Biochemist: The target is a DUF1857-domain-containing protein from leotiomyceta.

Target sequence: MVVIYTSTTVPINSSNDTDPLTSADFWKVLEHKCRNPVAFVKPITACRIIREEHDDQTGQLTSLTRAVTLNGEEAEIEEVAVLKKPVMVSFTIPSTGTLITNILSRGAEEADIYMVSTYEWHHPDVEEGSDEHEMLTDYYWKMSSETVKHTVDIAKQLSREGKIANL

Starting minibinder: GLNYDAYDDESKYFIDNLINLSALSIENKGGEEFLSSSGETPVEKVVKIVKKVHRRLQFIPVGFDEEEKEELAEIAIEKWKEQN

Predicted complex (target, then binder):
Amino acid sequence: MVVIYTSTTVPINSSNDTDPLTSADFWKVLEHKCRNPVAFVKPITACRIIREEHDDQTGQLTSLTRAVTLNGEEAEIEEVAVLKKPVMVSFTIPSTGTLITNILSRGAEEADIYMVSTYEWHHPDVEEGSDEHEMLTDYYWKMSSETVKHTVDIAKQLSREGKIANL
Amino acid sequence: GLNYDAYDDESKYFIDNLINLSALSIENKGGEEFLSSSGETPVEKVVKIVKKVHRRLQFIPVGFDEEEKEELAEIAIEKWKEQN
């Protein structure tokens, strides 16, 4: 039985960017991704929103339950997103115990912002220290890094196209 | 059919891992003894392994139809033979 943890950090802005993203704009992208994961997460081919919860005082989305269809599968998987604006979205998959976080992290200056993500995958049938454990670990480190980079790339493309305001 | 060279680098990496994990599963099930046991053909047995590994891997950038899964099973058997 193994649990595999990975994390990655991707800078959102470069010093050479002519149109750097603001924290507020990137948060809009993360919230949009909660409702519309198909464009962001390659394995997800369909998404149906089951339930949303909002803060009574601010109206902000605080929780979202969605049913997603993964590539190559017909069955839906339920995911629960918890949003802690403007800092973090966490996703849990109750059926597997998967936990994913997407964190909007700030450096020394306000425009110095990063997307940090953490992942927790459960493989109860995998033996600790086995070749399978090693292969899965390498696989998840690479794929989680690529996924976060892809999310930032999409956010920057949406910004260049002037589409973030419409999210 | 499966056209490996047409896939992007991310998908190739996934396919390589799917094949390698499937070949490892053949060995773990008894290798030659498993493949030669009575009943289903070696490809039919290994298609079930490929399907199980595919469901178990997360971050799946591509899906495959049944013909492609049979081709993946054939590749996994050849991979296992190369290592044994």

Structural biologist: Every structure and binding effect we discuss is predicted by computer, not measured in a laboratory.

Biochemist: Is the D8I variant a stronger or weaker binder than the starting sequence?

Structural biologist: Far weaker, by prediction. Binder D8 sits in a loop without a lasting target contact, yet with isoleucine there the binder cannot be placed reliably. The contacts don't explain why. D8 stays.

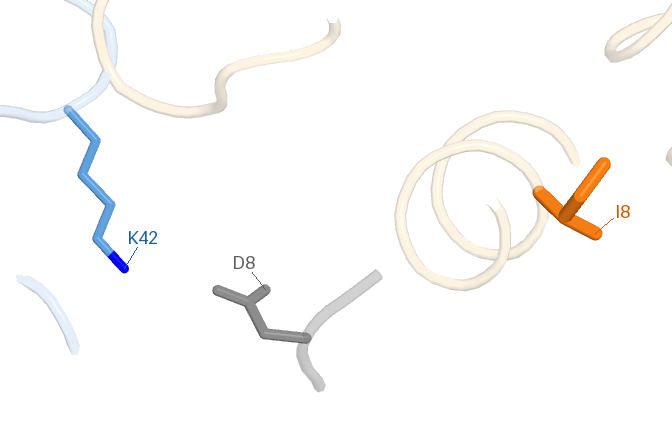
D8I overlaid on the earlier design's pose near target K42, with the old side chain gray, the new one orange and target residues blue. Throughout, dashed lines are the polar contacts of just the one model drawn; the discussion ignores those that don't recur across predictions.

Biochemist: Does L57Y bind less well than the parent sequence, our best so far?

Structural biologist: No, just as well in the prediction. Binder loop residue L57 rests against target Y139, and tyrosine also reaches target L136. Other contacts come and go, apparently for no net benefit, so L57 remains.

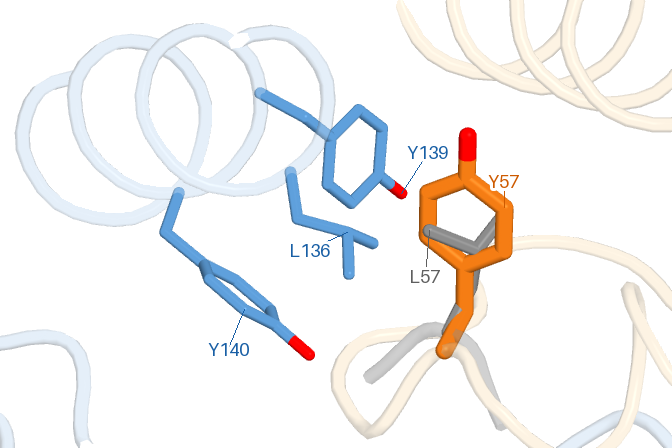
L57Y with target L136, Y139 and Y140.

Biochemist: If we swap in F14W, does the binder hold on any differently?

Structural biologist: Yes, its predicted hold drops sharply. F14, on the binder's first helix, lies against target Y139, whereas tryptophan leaves no dependable binding arrangement. The larger ring may not fit, and F14 stays.

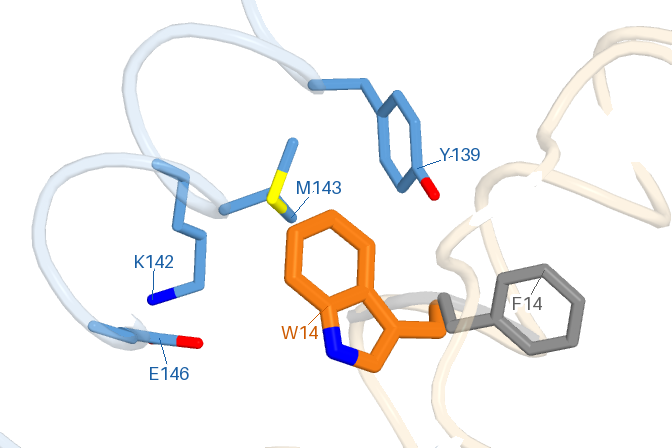
F14W with target Y139, K142, M143 and E146.

Biochemist: Gain, loss or no change from L57T?

Structural biologist: A large predicted loss. Leucine meets target Y139, but with threonine the binder's placement becomes uncertain. Since tyrosine is tolerated, this position probably needs more hydrophobic surface than a short, polar side chain offers. We keep leucine.

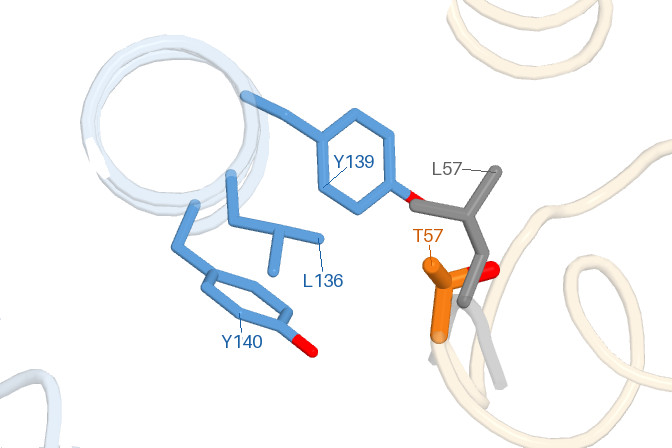
L57T with target L136, Y139 and Y140.

Biochemist: Is E10L a stronger or weaker binder than the parent sequence?

Structural biologist: Neither, it is predicted to be about on par. E10, on the binder's first helix, forms a salt bridge with target K42 and touches target M143. Leucine touches target M143 and E146, while binder D8 takes over the bridge, perhaps compensating. E10 remains.

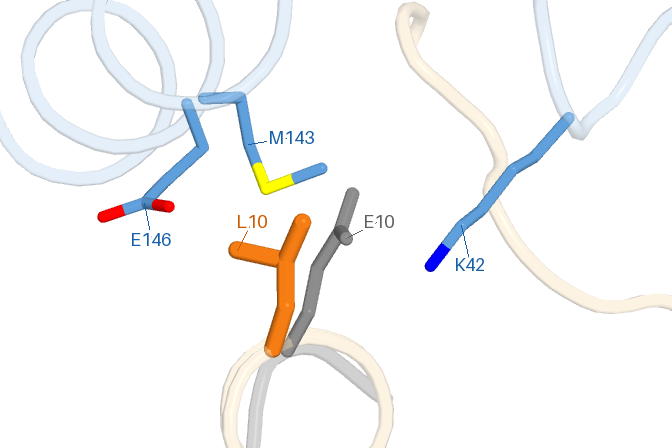
E10L with target K42, M143 and E146.

Biochemist: Does F59L bind the target less well?

Structural biologist: No, it is predicted to bind better. Binder loop residue F59 nestles among target Y119, W121, Y139, Y140, M143, S144 and T147. Leucine keeps W121, M143 and S144, along with a backbone hydrogen bond to Y139. Meanwhile, binder D8, Y13 and R56 gain contacts with target K42, M143 and D125, respectively. A smaller hydrophobic side chain may let the surrounding interface settle. F59L joins the parent sequence.

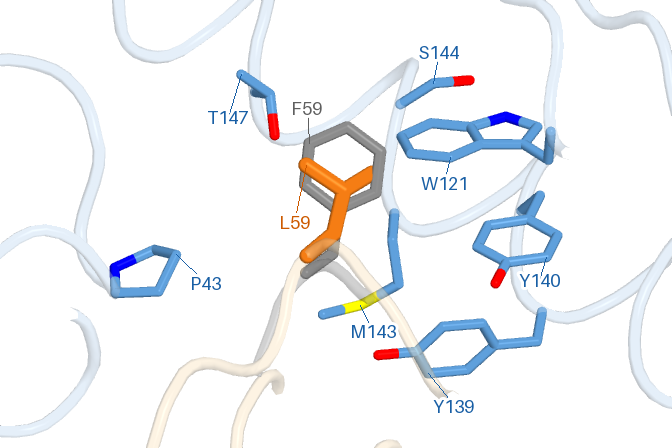
F59L with target residues including W121, Y139, M143 and S144.

Biochemist: With L21M, does the binder hold on any differently?

Structural biologist: Not really; the modelled hold is much as before. From the binder's first helix, both side chains lean on target M135 and L136, which seem to accept either hydrophobic partner. L21 stays.

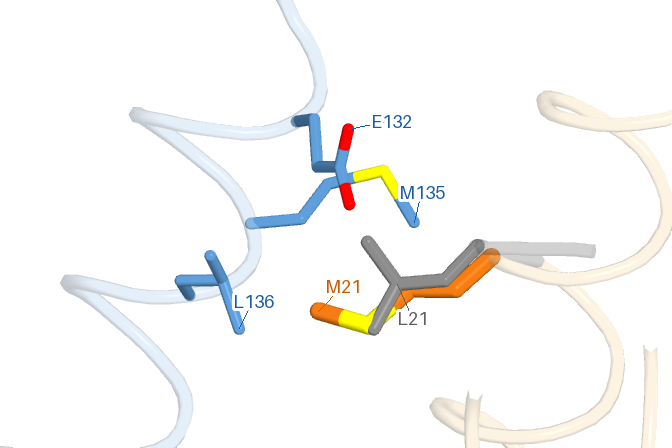
L21M with target E132, M135 and L136.

Biochemist: Gain, loss or no change from R56K?

Structural biologist: A predicted gain. R56, on the binder's third helix, forms a salt bridge with target D125. Lysine instead lies against target H123 and bridges to target E132. The charge is the same, so the slimmer side chain may simply fit this acidic patch better. R56K is carried forward.

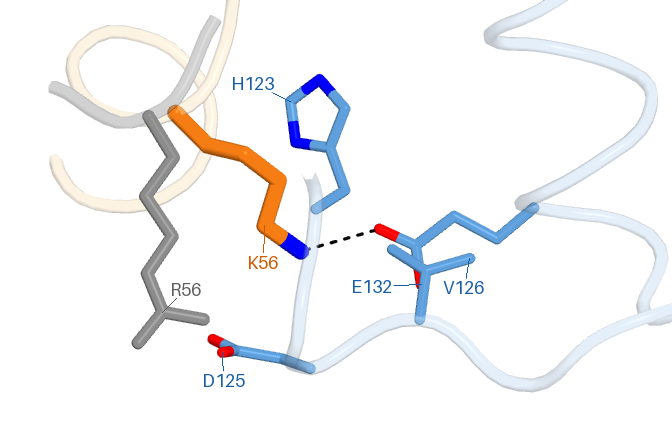
R56K with target H123, D125, V126 and E132.

Biochemist: Is E27K stronger or weaker than that parent sequence?

Structural biologist: Neither, the computed binding is comparable. Neither glutamate nor lysine steadily engages the target from this spot on the binder's first helix, which probably explains why reversing the charge matters little. We keep E27.

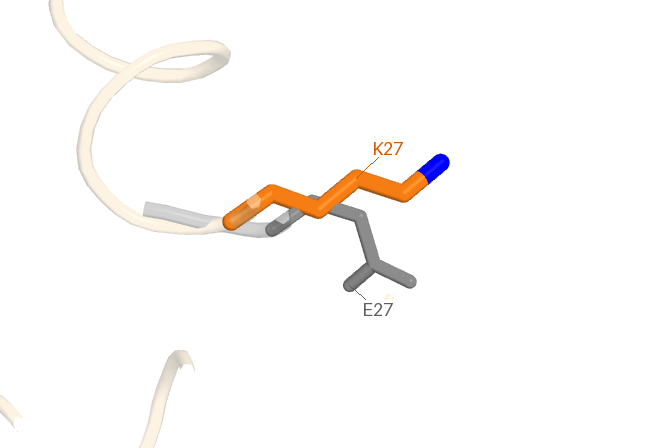
E27K, with no target residue close enough to draw.

Biochemist: Does A23V bind less well?

Structural biologist: No, it is expected to bind just as well. Binder A23, also on the first helix, has no persistent target partner, and the larger valine finds none either. Alanine stays.

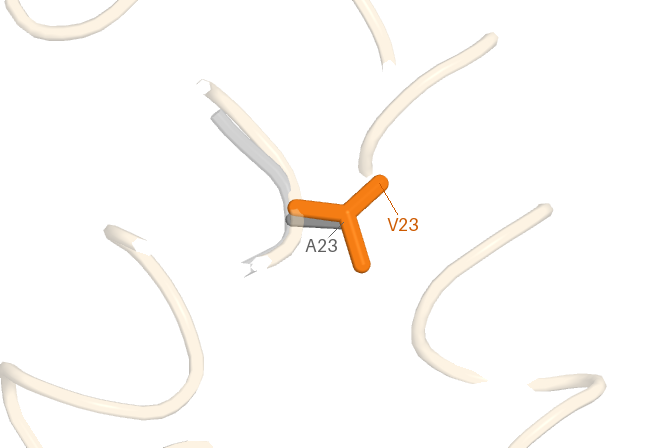
A23V, with no target residue near enough to show.

Biochemist: If we swap in I60A, does the hold change?

Structural biologist: Yes, the binder is predicted to hold on better. Its loop residue I60 only grazes target P43, N71 and Y139, and alanine brushes those plus target K42. Elsewhere, binder E10 and L21 gain packing against target K42 and E132, respectively, and the backbone of binder K56 hydrogen-bonds to target Y140, although binder Q58 and L59 each lose a hydrogen bond. Trimming the side chain may let the loop reseat. I60A enters the parent sequence.

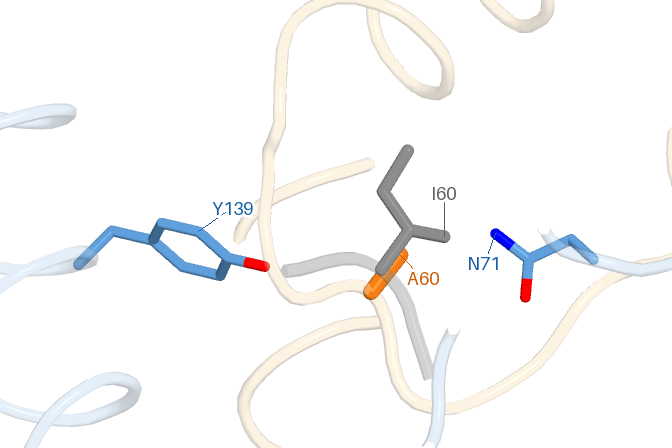
I60A with target N71 and Y139.

Biochemist: Gain, loss or no change from L59R?

Structural biologist: A large loss in predicted binding. Arginine in the binder's loop still meets target W121 and M143, but drops leucine's contact with target S144. Both leucine and phenylalanine suit this largely hydrophobic pocket, so the likely cost is burying a charge there. L59 remains.

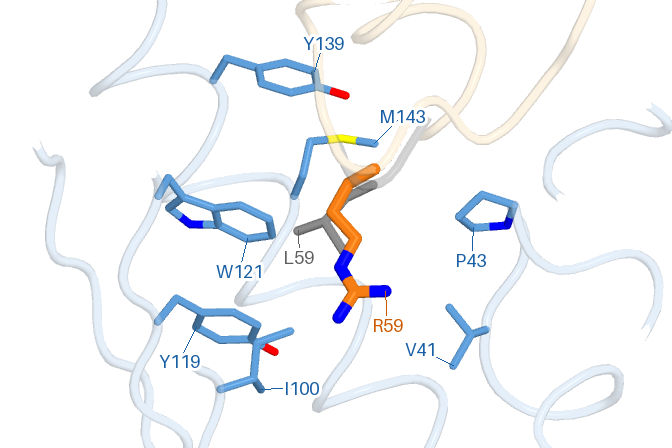
L59R with target residues including Y119, W121, Y139 and M143.

Biochemist: Is E10M a stronger or weaker binder?

Structural biologist: Neither, it is modelled as about on par. Methionine keeps glutamate's contacts with target K42, M143 and E146. It gives up the salt bridge to K42 but also removes a negative charge near E146, and those effects may cancel. E10 stays.

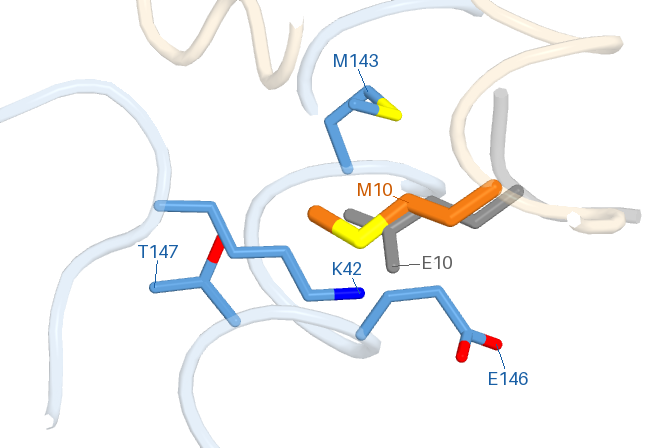
E10M with target K42, M143, E146 and T147.

Biochemist: Does N20Y bind less well than the parent sequence?

Structural biologist: Yes, less well in the prediction. N20, on the binder's first helix, only skims target M135. Tyrosine makes fuller contact, but binder L24 loses target D131, binder E10 loses packing against target K42, and binder Q58 loses its backbone hydrogen bond to target Y140. The bulky ring may nudge the binder out of position. We keep N20.

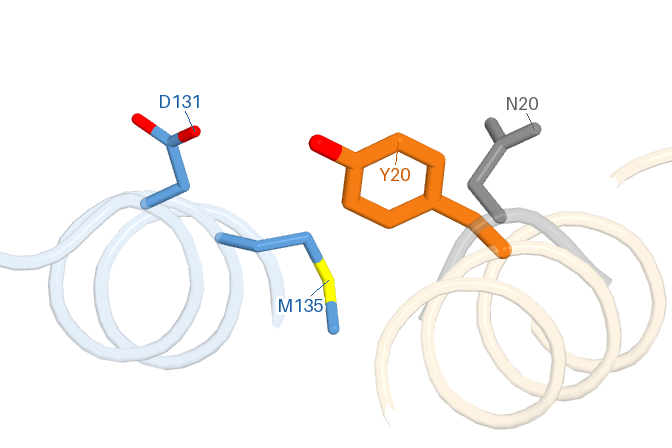
N20Y with target D131 and M135.

Biochemist: With Y13P swapped in, does the binder hold on any differently?

Structural biologist: Yes, it is predicted to lose much of its hold. Binder Y13 hydrogen-bonds to the backbone of target D138 and lies across target Y139, K142 and M143. Proline retains only glancing contact with Y139 and K142. Lacking a backbone amide hydrogen, it may also distort the binder's first helix. Y13 stays.

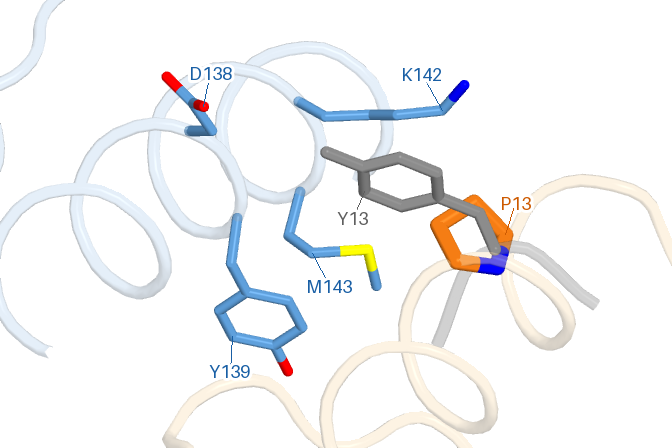
Y13P with target D138, Y139, K142 and M143.

Biochemist: Gain, loss or no change from K56N?

Structural biologist: A predicted loss. In the current parent sequence, K56 touches target H123 and forms salt bridges with both target D125 and E132. Asparagine preserves only the backbone hydrogen bond to target Y140. Binder K52 picks up a bridge to D125, but apparently cannot make up the difference. K56 remains.

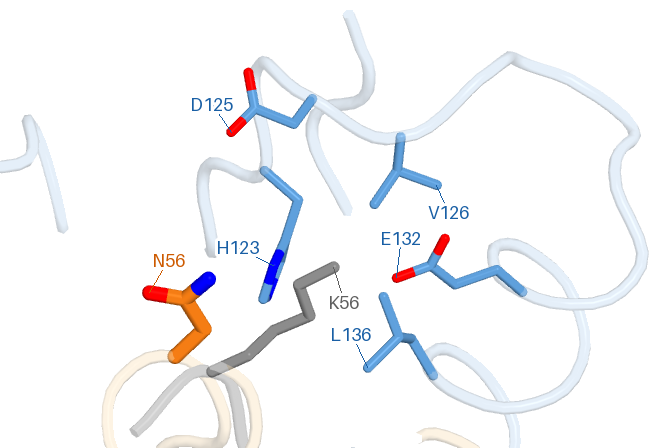
K56N with target H123, D125, V126, E132 and L136.

Biochemist: Which sequence comes out best overall?

Structural biologist: F59L+R56K+I60A. It is predicted to bind far better than the start, with a confidently modelled interface.

Its sequence: GLNYDAYDDESKYFIDNLINLSALSIENKGGEEFLSSSGETPVEKVVKIVKKVHRKLQLAPVGFDEEEKEELAEIAIEKWKEQN

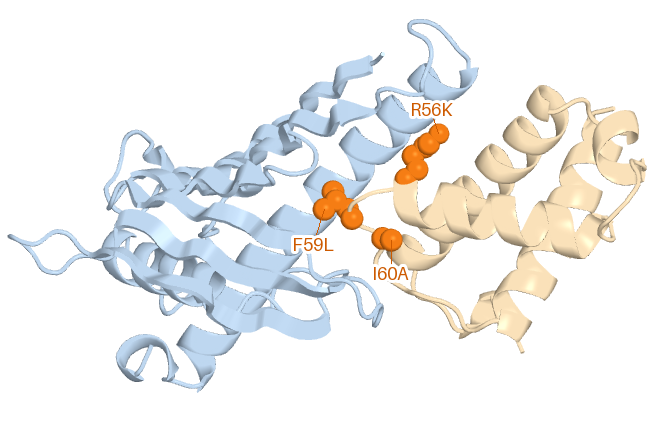
The whole F59L+R56K+I60A complex, with the target pale blue, the binder pale orange and the changed side chains as orange spheres.

Biochemist: So what does this target want from a binder?

Structural biologist: The predictions favor hydrophobic cover for the target helix bearing M135, Y139 and M143. Binder Y13, F14, N17 and L57 surround target Y139, and either leucine or methionine at binder position 21 covers target M135. In the binder's loop, Q58 contributes backbone hydrogen bonds to target Y139 and Y140, while leucine at 59 is the best fit tried for the pocket by target W121. Alanine is favored over isoleucine at binder position 60, and 57 accepts leucine or tyrosine.

They also favor a long, positive side chain at binder position 56, preferably lysine, facing target D125 and E132. Binder position 10 takes glutamate, leucine or methionine, and the changes tried at 23 and 27 make little difference.

Predicted binding suffers from arginine at binder position 59, short polar residues at 56 or 57, proline at 13, tryptophan at 14, tyrosine at 20 and isoleucine at 8. Overall, the predictions favor side chains sized to their surroundings, even when a larger one would touch more of the target.